The target is a putative Sel1-like protein from Vibrio.

Target sequence: MSDSDFPKNLFAPHSQDKSPESSIAQSEAKRRKKQAQLMDFDYLDKLSGASDDEYIGLAEEYAYKGSPVAQVALGEIKLHGNGLEKSTAEAIFWLKRALSSQNADAALKLHTVYSQGLGVRPDPIKARKYIKIAADSGLPNALFVFAQMLIEGEGGDKDEDAAIEYMYRAAKNGYKEAIIFLSENELTIF

Starting minibinder sequence: MSDKLKSLFDELRSPDLSISSKAILYNQIRLLIKAEGVPVEENLKLLQKTFKEIIANYKKKMAQ

Computed backbone of the complex, before any changes:
Amino acid sequence: MSDSDFPKNLFAPHSQDKSPESSIAQSEAKRRKKQAQLMDFDYLDKLSGASDDEYIGLAEEYAYKGSPVAQVALGEIKLHGNGLEKSTAEAIFWLKRALSSQNADAALKLHTVYSQGLGVRPDPIKARKYIKIAADSGLPNALFVFAQMLIEGEGGDKDEDAAIEYMYRAAKNGYKEAIIFLSENELTIF
Amino acid sequence: MSDKLKSLFDELRSPDLSISSKAILYNQIRLLIKAEGVPVEENLKLLQKTFKEIIANYKKKMAQ
């Protein structure tokens, strides 16, 4: 099957009222999200009862079993060498796996990797890409950070109109720095 | 317990931190307890107790 068939078939133009292919894809995505959540629960249960020397092994086991929380934990361990040999390539691999399971914290971690150059050269274009994913998932701090990148044109074009919209969303979720920013720039929220 | 370790435990208890971030912080606290070296066993037991409460609350929230 060619690469062009997968994305087109998943998003092929169908009637939005009744599309069997769209309905099947939604059911499969819901099932996968539930299975990932169940693996997260099992991972966390095992972790809370584990002896000190079992931490790394549990993170590894459950990362392979598909727990996004374990995949983020293993990615962090590999990124900083907190109990295993440091490997930025493996860290990015596990963070991307967690992101494919819709773990928004993985996107925030990938943003940090590329914005700060943690084991890679800093890459503002990738950093902006990942913070946008985290922001679009509704993470309040990510909404604020992405808004600032839009104001400054970091990793892409400036877009002050979009920045204000993201800033309002962050403030609406109670993020204090966004509320302060809007107040200081005479962009009050009601 | 050191001021740094107290601060990390306070952060672990924060309602504003995601479960993924708390799992990462769990490991950071674990490593710091071992590095400081006294009292390791007592502080590791406190860490486990704290984390069990956090996981119980998380699972209850996700069941809603």
């Amino acid at each position: 099957m060619s690469d062009s068939d997968f994305p087109k078939n998943l998003f092929a133009p169908h009637s939005q009222d009744k599309s069997p292919e769209s309905s099947i894809a939604q059911s499969e995505a819901k099932r996968r999200k539930k299975q990932a959540q169940l693996m997260d629960f099992d991972y966390l249960d095992k972790l809370s009862g584990a002896s000190d020397d079992e931490y790394i092994g549990l993170a590894e086991e459950y990362a392979y079993k598909g727990s996004p929380v374990a995949q983020v934990a293993l990615g962090e361990i590999k990124l900083h060498g907190n109990g295993l040999e440091k490997s930025t390539a493996e860290a990015i691999f596990w963070l991307k796996r967690a992101l494919s399971s819709q773990n928004a914290d993985a996107a925030l971690k990938l943003h940090t990797v590329y914005s700060q150059g943690l084991g890679v050269r800093p890459d503002p274009i990738k950093a902006r890409k990942y913070i946008k994913i985290a922001a679009d998932s509704g993470l309040p701090n990510a909404l604020f950070v992405f808004a600032q990148m839009l104001i400054e044109g970091e990793g892409g074009d400036k877009d002050e109109d979009a920045a204000i919209e993201y800033m309002y969303r962050a403030a609406k979720n109670g993020y204090k720095e966004a509320i302060i920013f809007l107040s200081e720039n005479e962009l009050t929220i009601f | 317990m050191s001021d740094k370790l107290k601060s990390l435990f306070d952060e672990l208890r924060s309602p504003d931190l995601s479960i993924s971030s708390k799992a990462i912080l769990y490991n950071q606290i674990r490593l710091l307890i071992k590095a400081e070296g006294v009292p390791v066993e007592e502080n590791l037991k406190l860490l486990q107790k704290t984390f069990k409460e956090i996981i119980a609350n998380y699972k209850k929230k996700m069941a809603q």

All structures and binding effects described here are computed, not measured.

## Variant 1: I19E

I19E leaves predicted binding about where it was. Binder Ile19, on helix 2, rests against target Leu44, and glutamate does the same, perhaps through the nonpolar stem of its side chain. The starting design remains the running best.

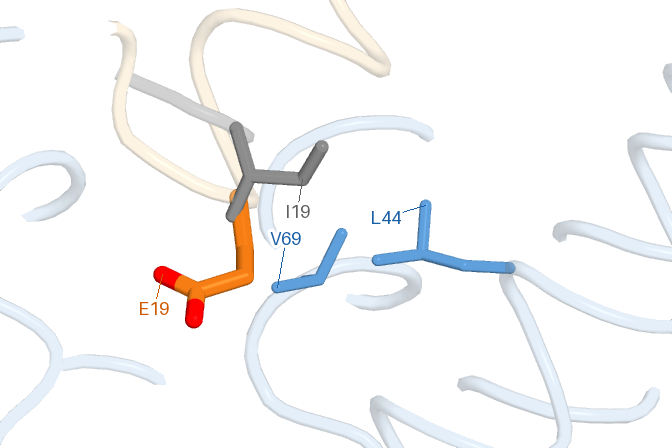
I19E beside target Leu44 and Val69, with the old side chain gray, the new one orange and target residues blue. Dashes in these pictures mark polar contacts in a single prediction; the text follows the consensus of the predictions, so the two can differ.

## Variant 2: S21G and K52G

With S21G and K52G, the design is a comparable predicted binder, and neither mutation is kept. Binder position 21 only grazes target Asp105 either way. On helix 3, Gly52 gives up most of Lys52's contact with target Ser48, which therefore seems dispensable here.

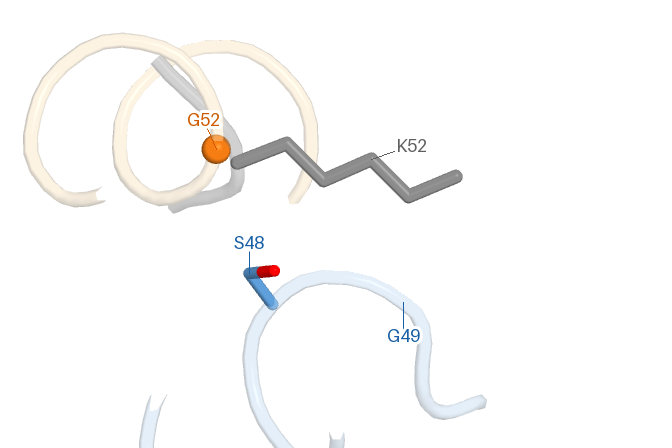
K52G beside target Ser48 and Gly49.

## Variant 3: F51W and I54V

F51W and I54V make a better predicted binder, which becomes the running best. On helix 3, Phe51 lies against target Leu47, whereas tryptophan meets Leu44 and Ser48 and offers its ring NH to the Leu44 backbone. Binder position 54 has no lasting target contact before or after. The new hydrogen bond may help, but the two mutations' effects cannot be separated.

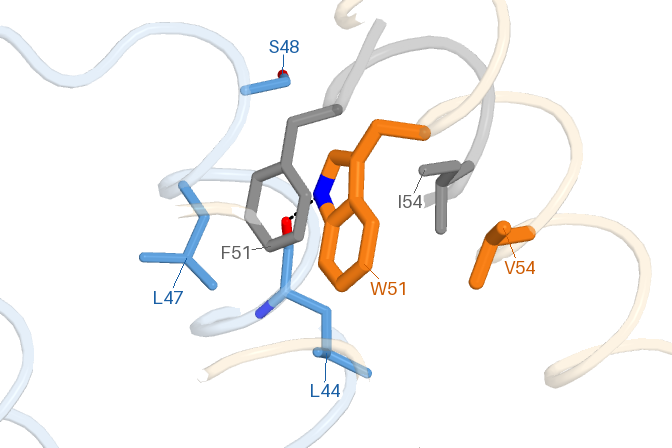
F51W and I54V with target Leu44, Leu47 and Ser48.

## Variant 4: I55W and K59F

Adding I55W and K59F yields a poorer predicted binder. The pose shifts, and where binder Ile55 touches only target Leu44, tryptophan also reaches Phe41 and Ser48 and hydrogen-bonds to Asp45. Binder Phe59 stays against target Phe41 but cannot replace lysine's salt bridge to Asp45. The lost charge pair or the added bulk may outweigh the extra contacts.

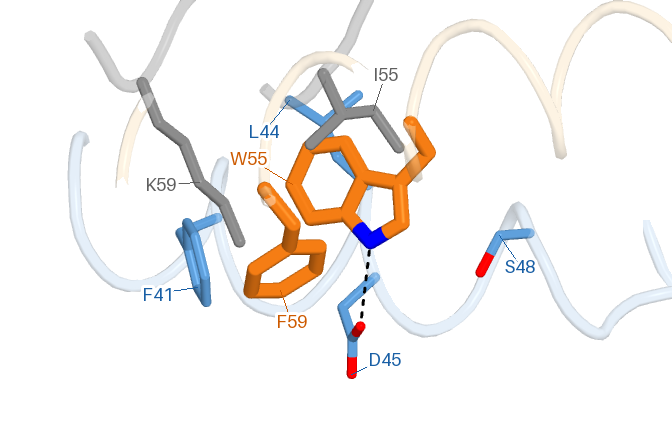
I55W and K59F with target Phe41, Leu44, Asp45 and Ser48.

## Variant 5: S18K and N27M

The variant carrying S18K and N27M is a poorer predicted binder than the running best. In the loop before helix 2, Lys18 touches target Asp105 and Leu139 but lacks serine's hydrogen bond to Asp105, and no salt bridge replaces it. Binder Met27 keeps asparagine's contact with target Tyr55 and adds Leu47. Either longer side chain could be responsible.

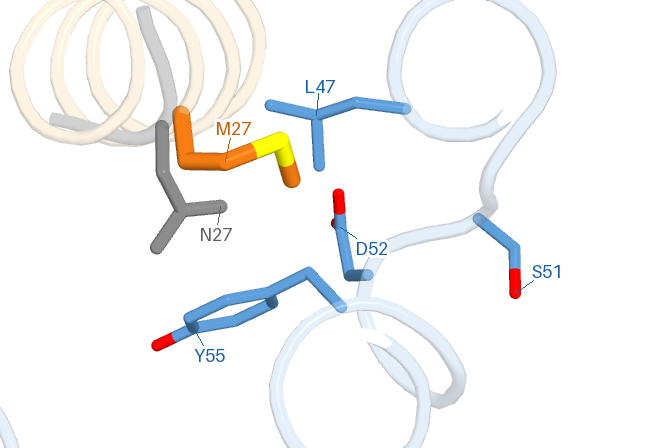
N27M among target Leu47, Ser51, Asp52 and Tyr55.

## Variant 6: S20K and A23L

Together, S20K and A23L produce a far poorer predicted binder. In the running best, Ser20 sits against target Val72 and Asp105 and hydrogen-bonds to Asn103, while binder Ala23 brushes target Leu44, Leu47, Tyr55 and Val69. The variant cannot be placed reliably on the target, so its contacts are uncertain. Crowding along helix 2 is a plausible cause.

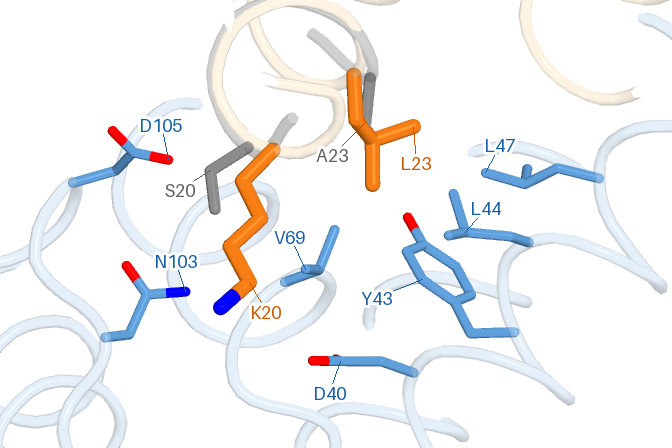
S20K and A23L with target residues including Leu44, Val69, Asn103 and Asp105.

## Variant 7: S20E and Y58R

Pairing S20E with Y58R gives a much poorer predicted binder. Binder Glu20 contacts target Val69 in place of serine's partners, losing the Asn103 hydrogen bond and bringing negative charge to a site near Asp105. On helix 3, Tyr58 covers target Phe41 and Leu44, whereas arginine hardly reaches Phe41. Both changes could be costly.

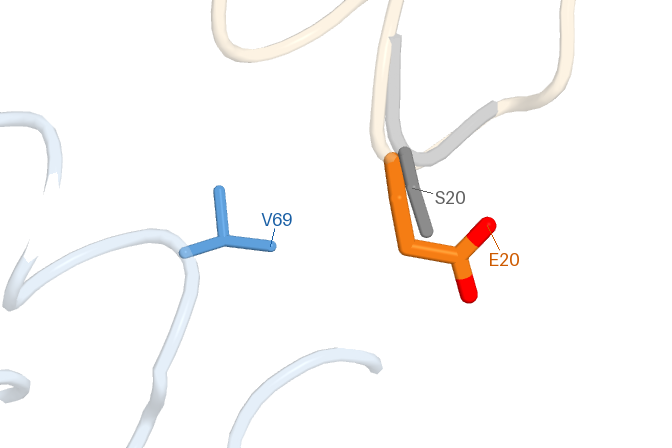
S20E near target Val69, with the old binder overlaid on the new pose.

## Variant 8: N27G

N27G alone makes a better predicted binder and is carried forward. Glycine gives up most of binder Asn27's contact with target Tyr55. Meanwhile, binder Ile19 gains target Val69, and binder Ser20 trades its hydrogen bond to target Asn103 for one to the Val69 backbone. Although glycine usually destabilizes helices, removing this side chain may let helix 2 settle more comfortably.

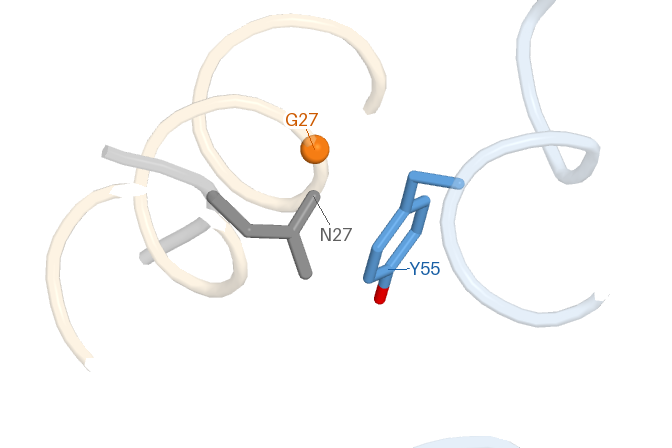
N27G beside target Tyr55.

## Variant 9: Y58W

Y58W turns the running best into a far poorer predicted binder. Both rings lie against target Phe41 and Leu44, so the local contacts do not explain the drop. Farther away, binder Ile19 and Ser20 lose their new interactions with target Val69, suggesting that the larger ring disturbs the overall fit.

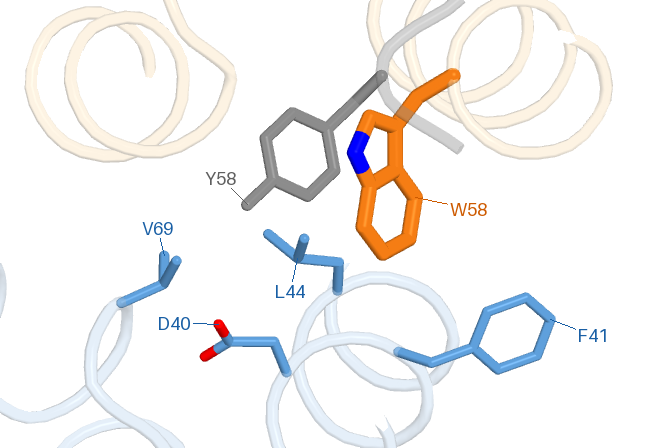
Y58W with target Asp40, Phe41, Leu44 and Val69.

## Variant 10: S20V and M62H

With S20V and M62H, the design is a much poorer predicted binder. Binder Val20 touches target Val69, Val72 and Asp105, but the hydrogen bond to the Val69 backbone is gone. Binder His62 exchanges methionine's packing against target Phe41 for a backbone hydrogen bond to Gln37. Either the missing hydroxyl or the lost hydrophobic cover may matter.

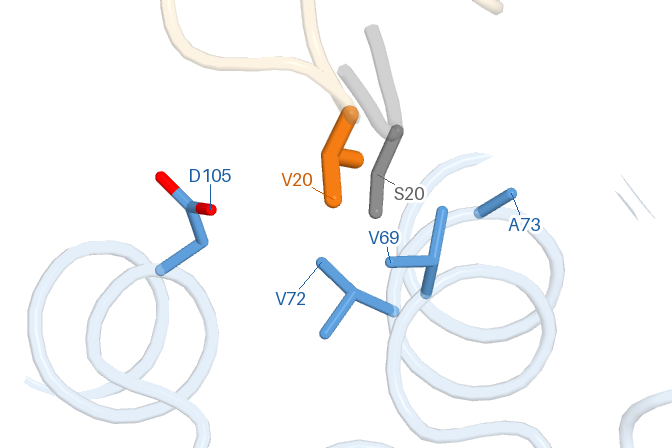
S20V among target Val69, Val72, Ala73 and Asp105.

## Variant 11: S18G and W51F

S18G and the reversion W51F give a better predicted binder, the new running best. Binder Phe51 keeps target Leu47 and Ser48 but loses tryptophan's packing and hydrogen bond with Leu44, so that bond appears unnecessary.

Binder Gly18 largely lets go of target Asp105, which now bonds to the backbone of binder Ile19. The binder's Asp16 also reaches target Tyr175, and its Ser20 regains target Asn103. A more flexible loop could explain this, though neither mutation is tested alone.

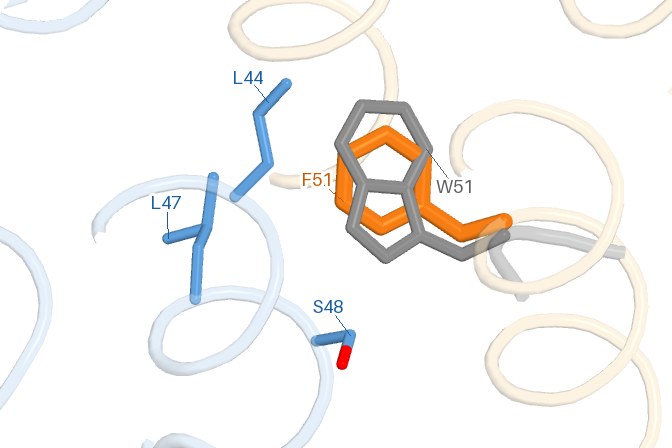
W51F with target Leu44, Leu47 and Ser48, the old binder overlaid on the new pose.

## Variant 12: R30K and K59H

Combining R30K and K59H results in a poorer predicted binder. Binder Lys30 preserves the salt bridge to target Asp52 and adds a hydrogen bond to the Ala50 backbone. Binder His59 still touches target Phe41 but, being mostly neutral, loses the salt bridge to Asp45. Variant 4 shares that loss, making it a likely but unproven cause.

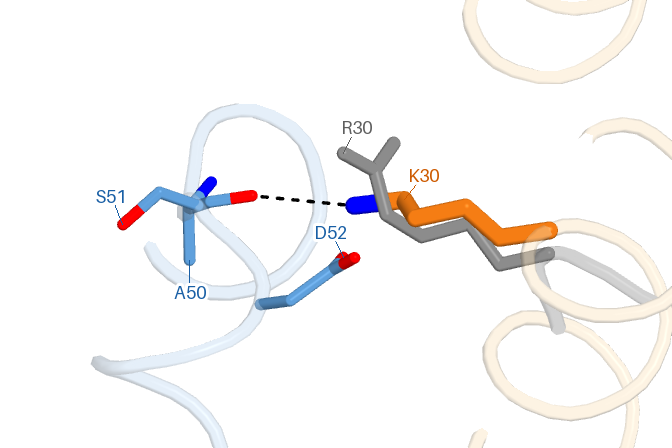
R30K near target Ala50, Ser51 and Asp52.

## Variant 13: S20T

S20T makes a far poorer predicted binder. Like serine, threonine sits against target Val69, Val72 and Asp105 and hydrogen-bonds to Asn103 and Asp105. However, the backbone of binder Ile19 loses its bond to target Asp105. The contacts change little for so large a drop, but the extra methyl group may strain a tight fit.

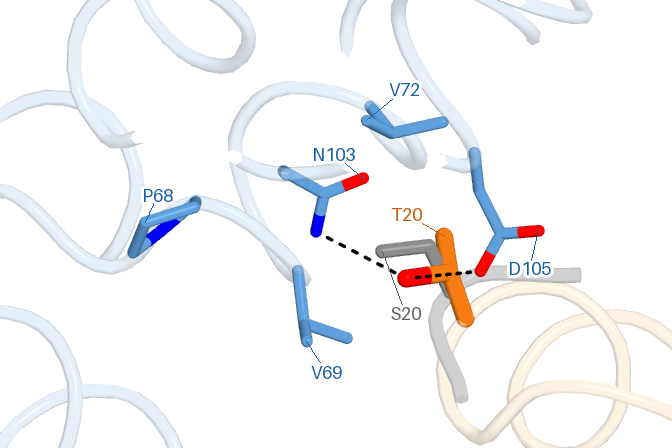
S20T among target Pro68, Val69, Val72, Asn103 and Asp105.

## Variant 14: A23K

The A23K variant is a much poorer predicted binder. Where alanine lightly touches a mostly hydrophobic patch, lysine presses against target Leu47 and Ala73, and binder Tyr26 loses its hold on target Leu47 and Ser48. A long, charged side chain probably suits neither the space nor its chemistry.

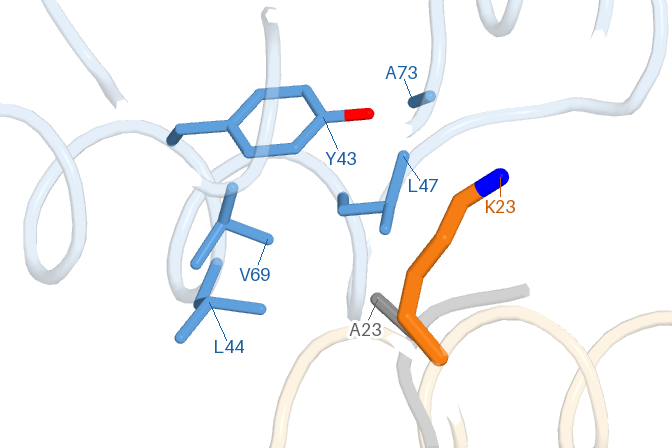
A23K among target Tyr43, Leu44, Leu47, Val69 and Ala73.

## Variant 15: L32E

L32E gives neither a better nor a poorer predicted binder, and the running best stands. This helix 2 position makes no lasting target contact as leucine or glutamate, which probably explains its tolerance.

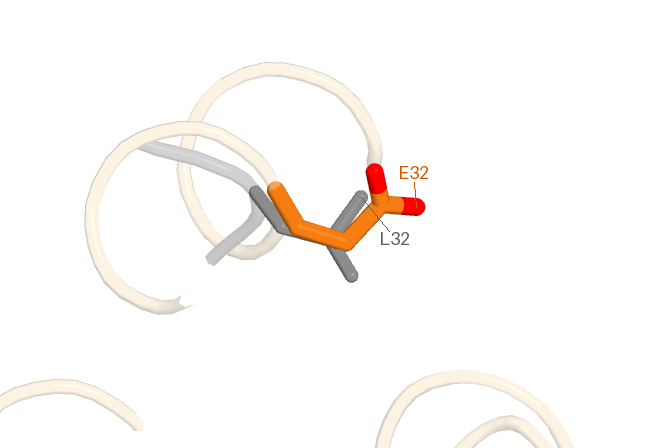
L32E, with no target residue near enough to draw.

## Variant 16: S20V and Y58I

S20V with Y58I leaves a far poorer predicted binder. The pose shifts, and binder Val20 retains only target Val69, without serine's hydrogen bonds to Asn103 and Asp105. Binder Ile58 loses tyrosine's contacts with target Phe41 and Leu44. Two anchors appear to loosen at once.

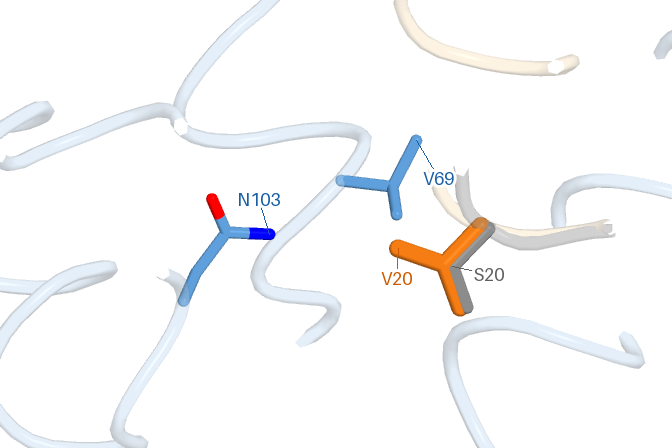
S20V near target Val69 and Asn103, with the old binder overlaid on the new pose.

## The overall best

Variant 11 is the best design and a far better predicted binder than the start. It carries S18G, N27G and I54V, with position 51 back at phenylalanine.

Final sequence: MSDKLKSLFDELRSPDLGISSKAILYGQIRLLIKAEGVPVEENLKLLQKTFKEVIANYKKKMAQ

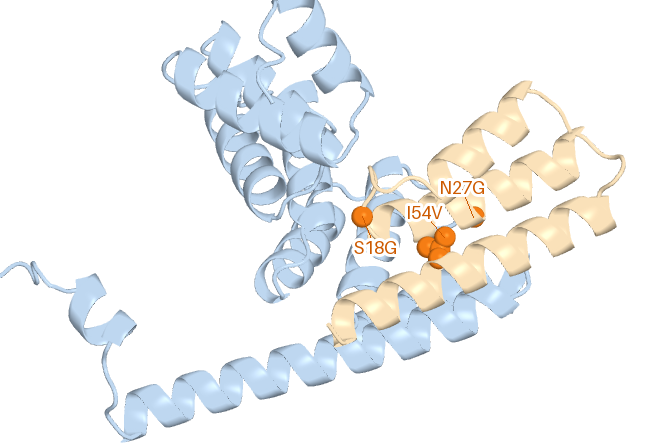
The final complex, with the target pale blue, the binder pale orange and the S18G, N27G and I54V sites as orange spheres.

## What this target wants

On helix 2, the predictions favor small side chains. Binder Ser20 fits against target Val69 and Val72 while hydrogen-bonding to Asn103 and Asp105, and every variant that replaces it fares far worse, even with threonine. Alanine is favored at binder position 23 and glycine at 27, and possibly glycine at loop position 18.

On helix 3, they favor hydrophobic cover for target Phe41, Leu44 and Leu47, supplied by binder Phe51, Ile55, Tyr58 and Met62. Positive charges complete the modelled interface: binder Lys59 pairs with target Asp45, and binder Arg30 and Lys34 with target Asp52.

The predictions argue against adding bulk or charge at binder positions 20 and 23, replacing Tyr58 even with tryptophan, and probably removing the charge at 59. For predicted binding to this target, a comfortable fit seems to count for more than extra contacts.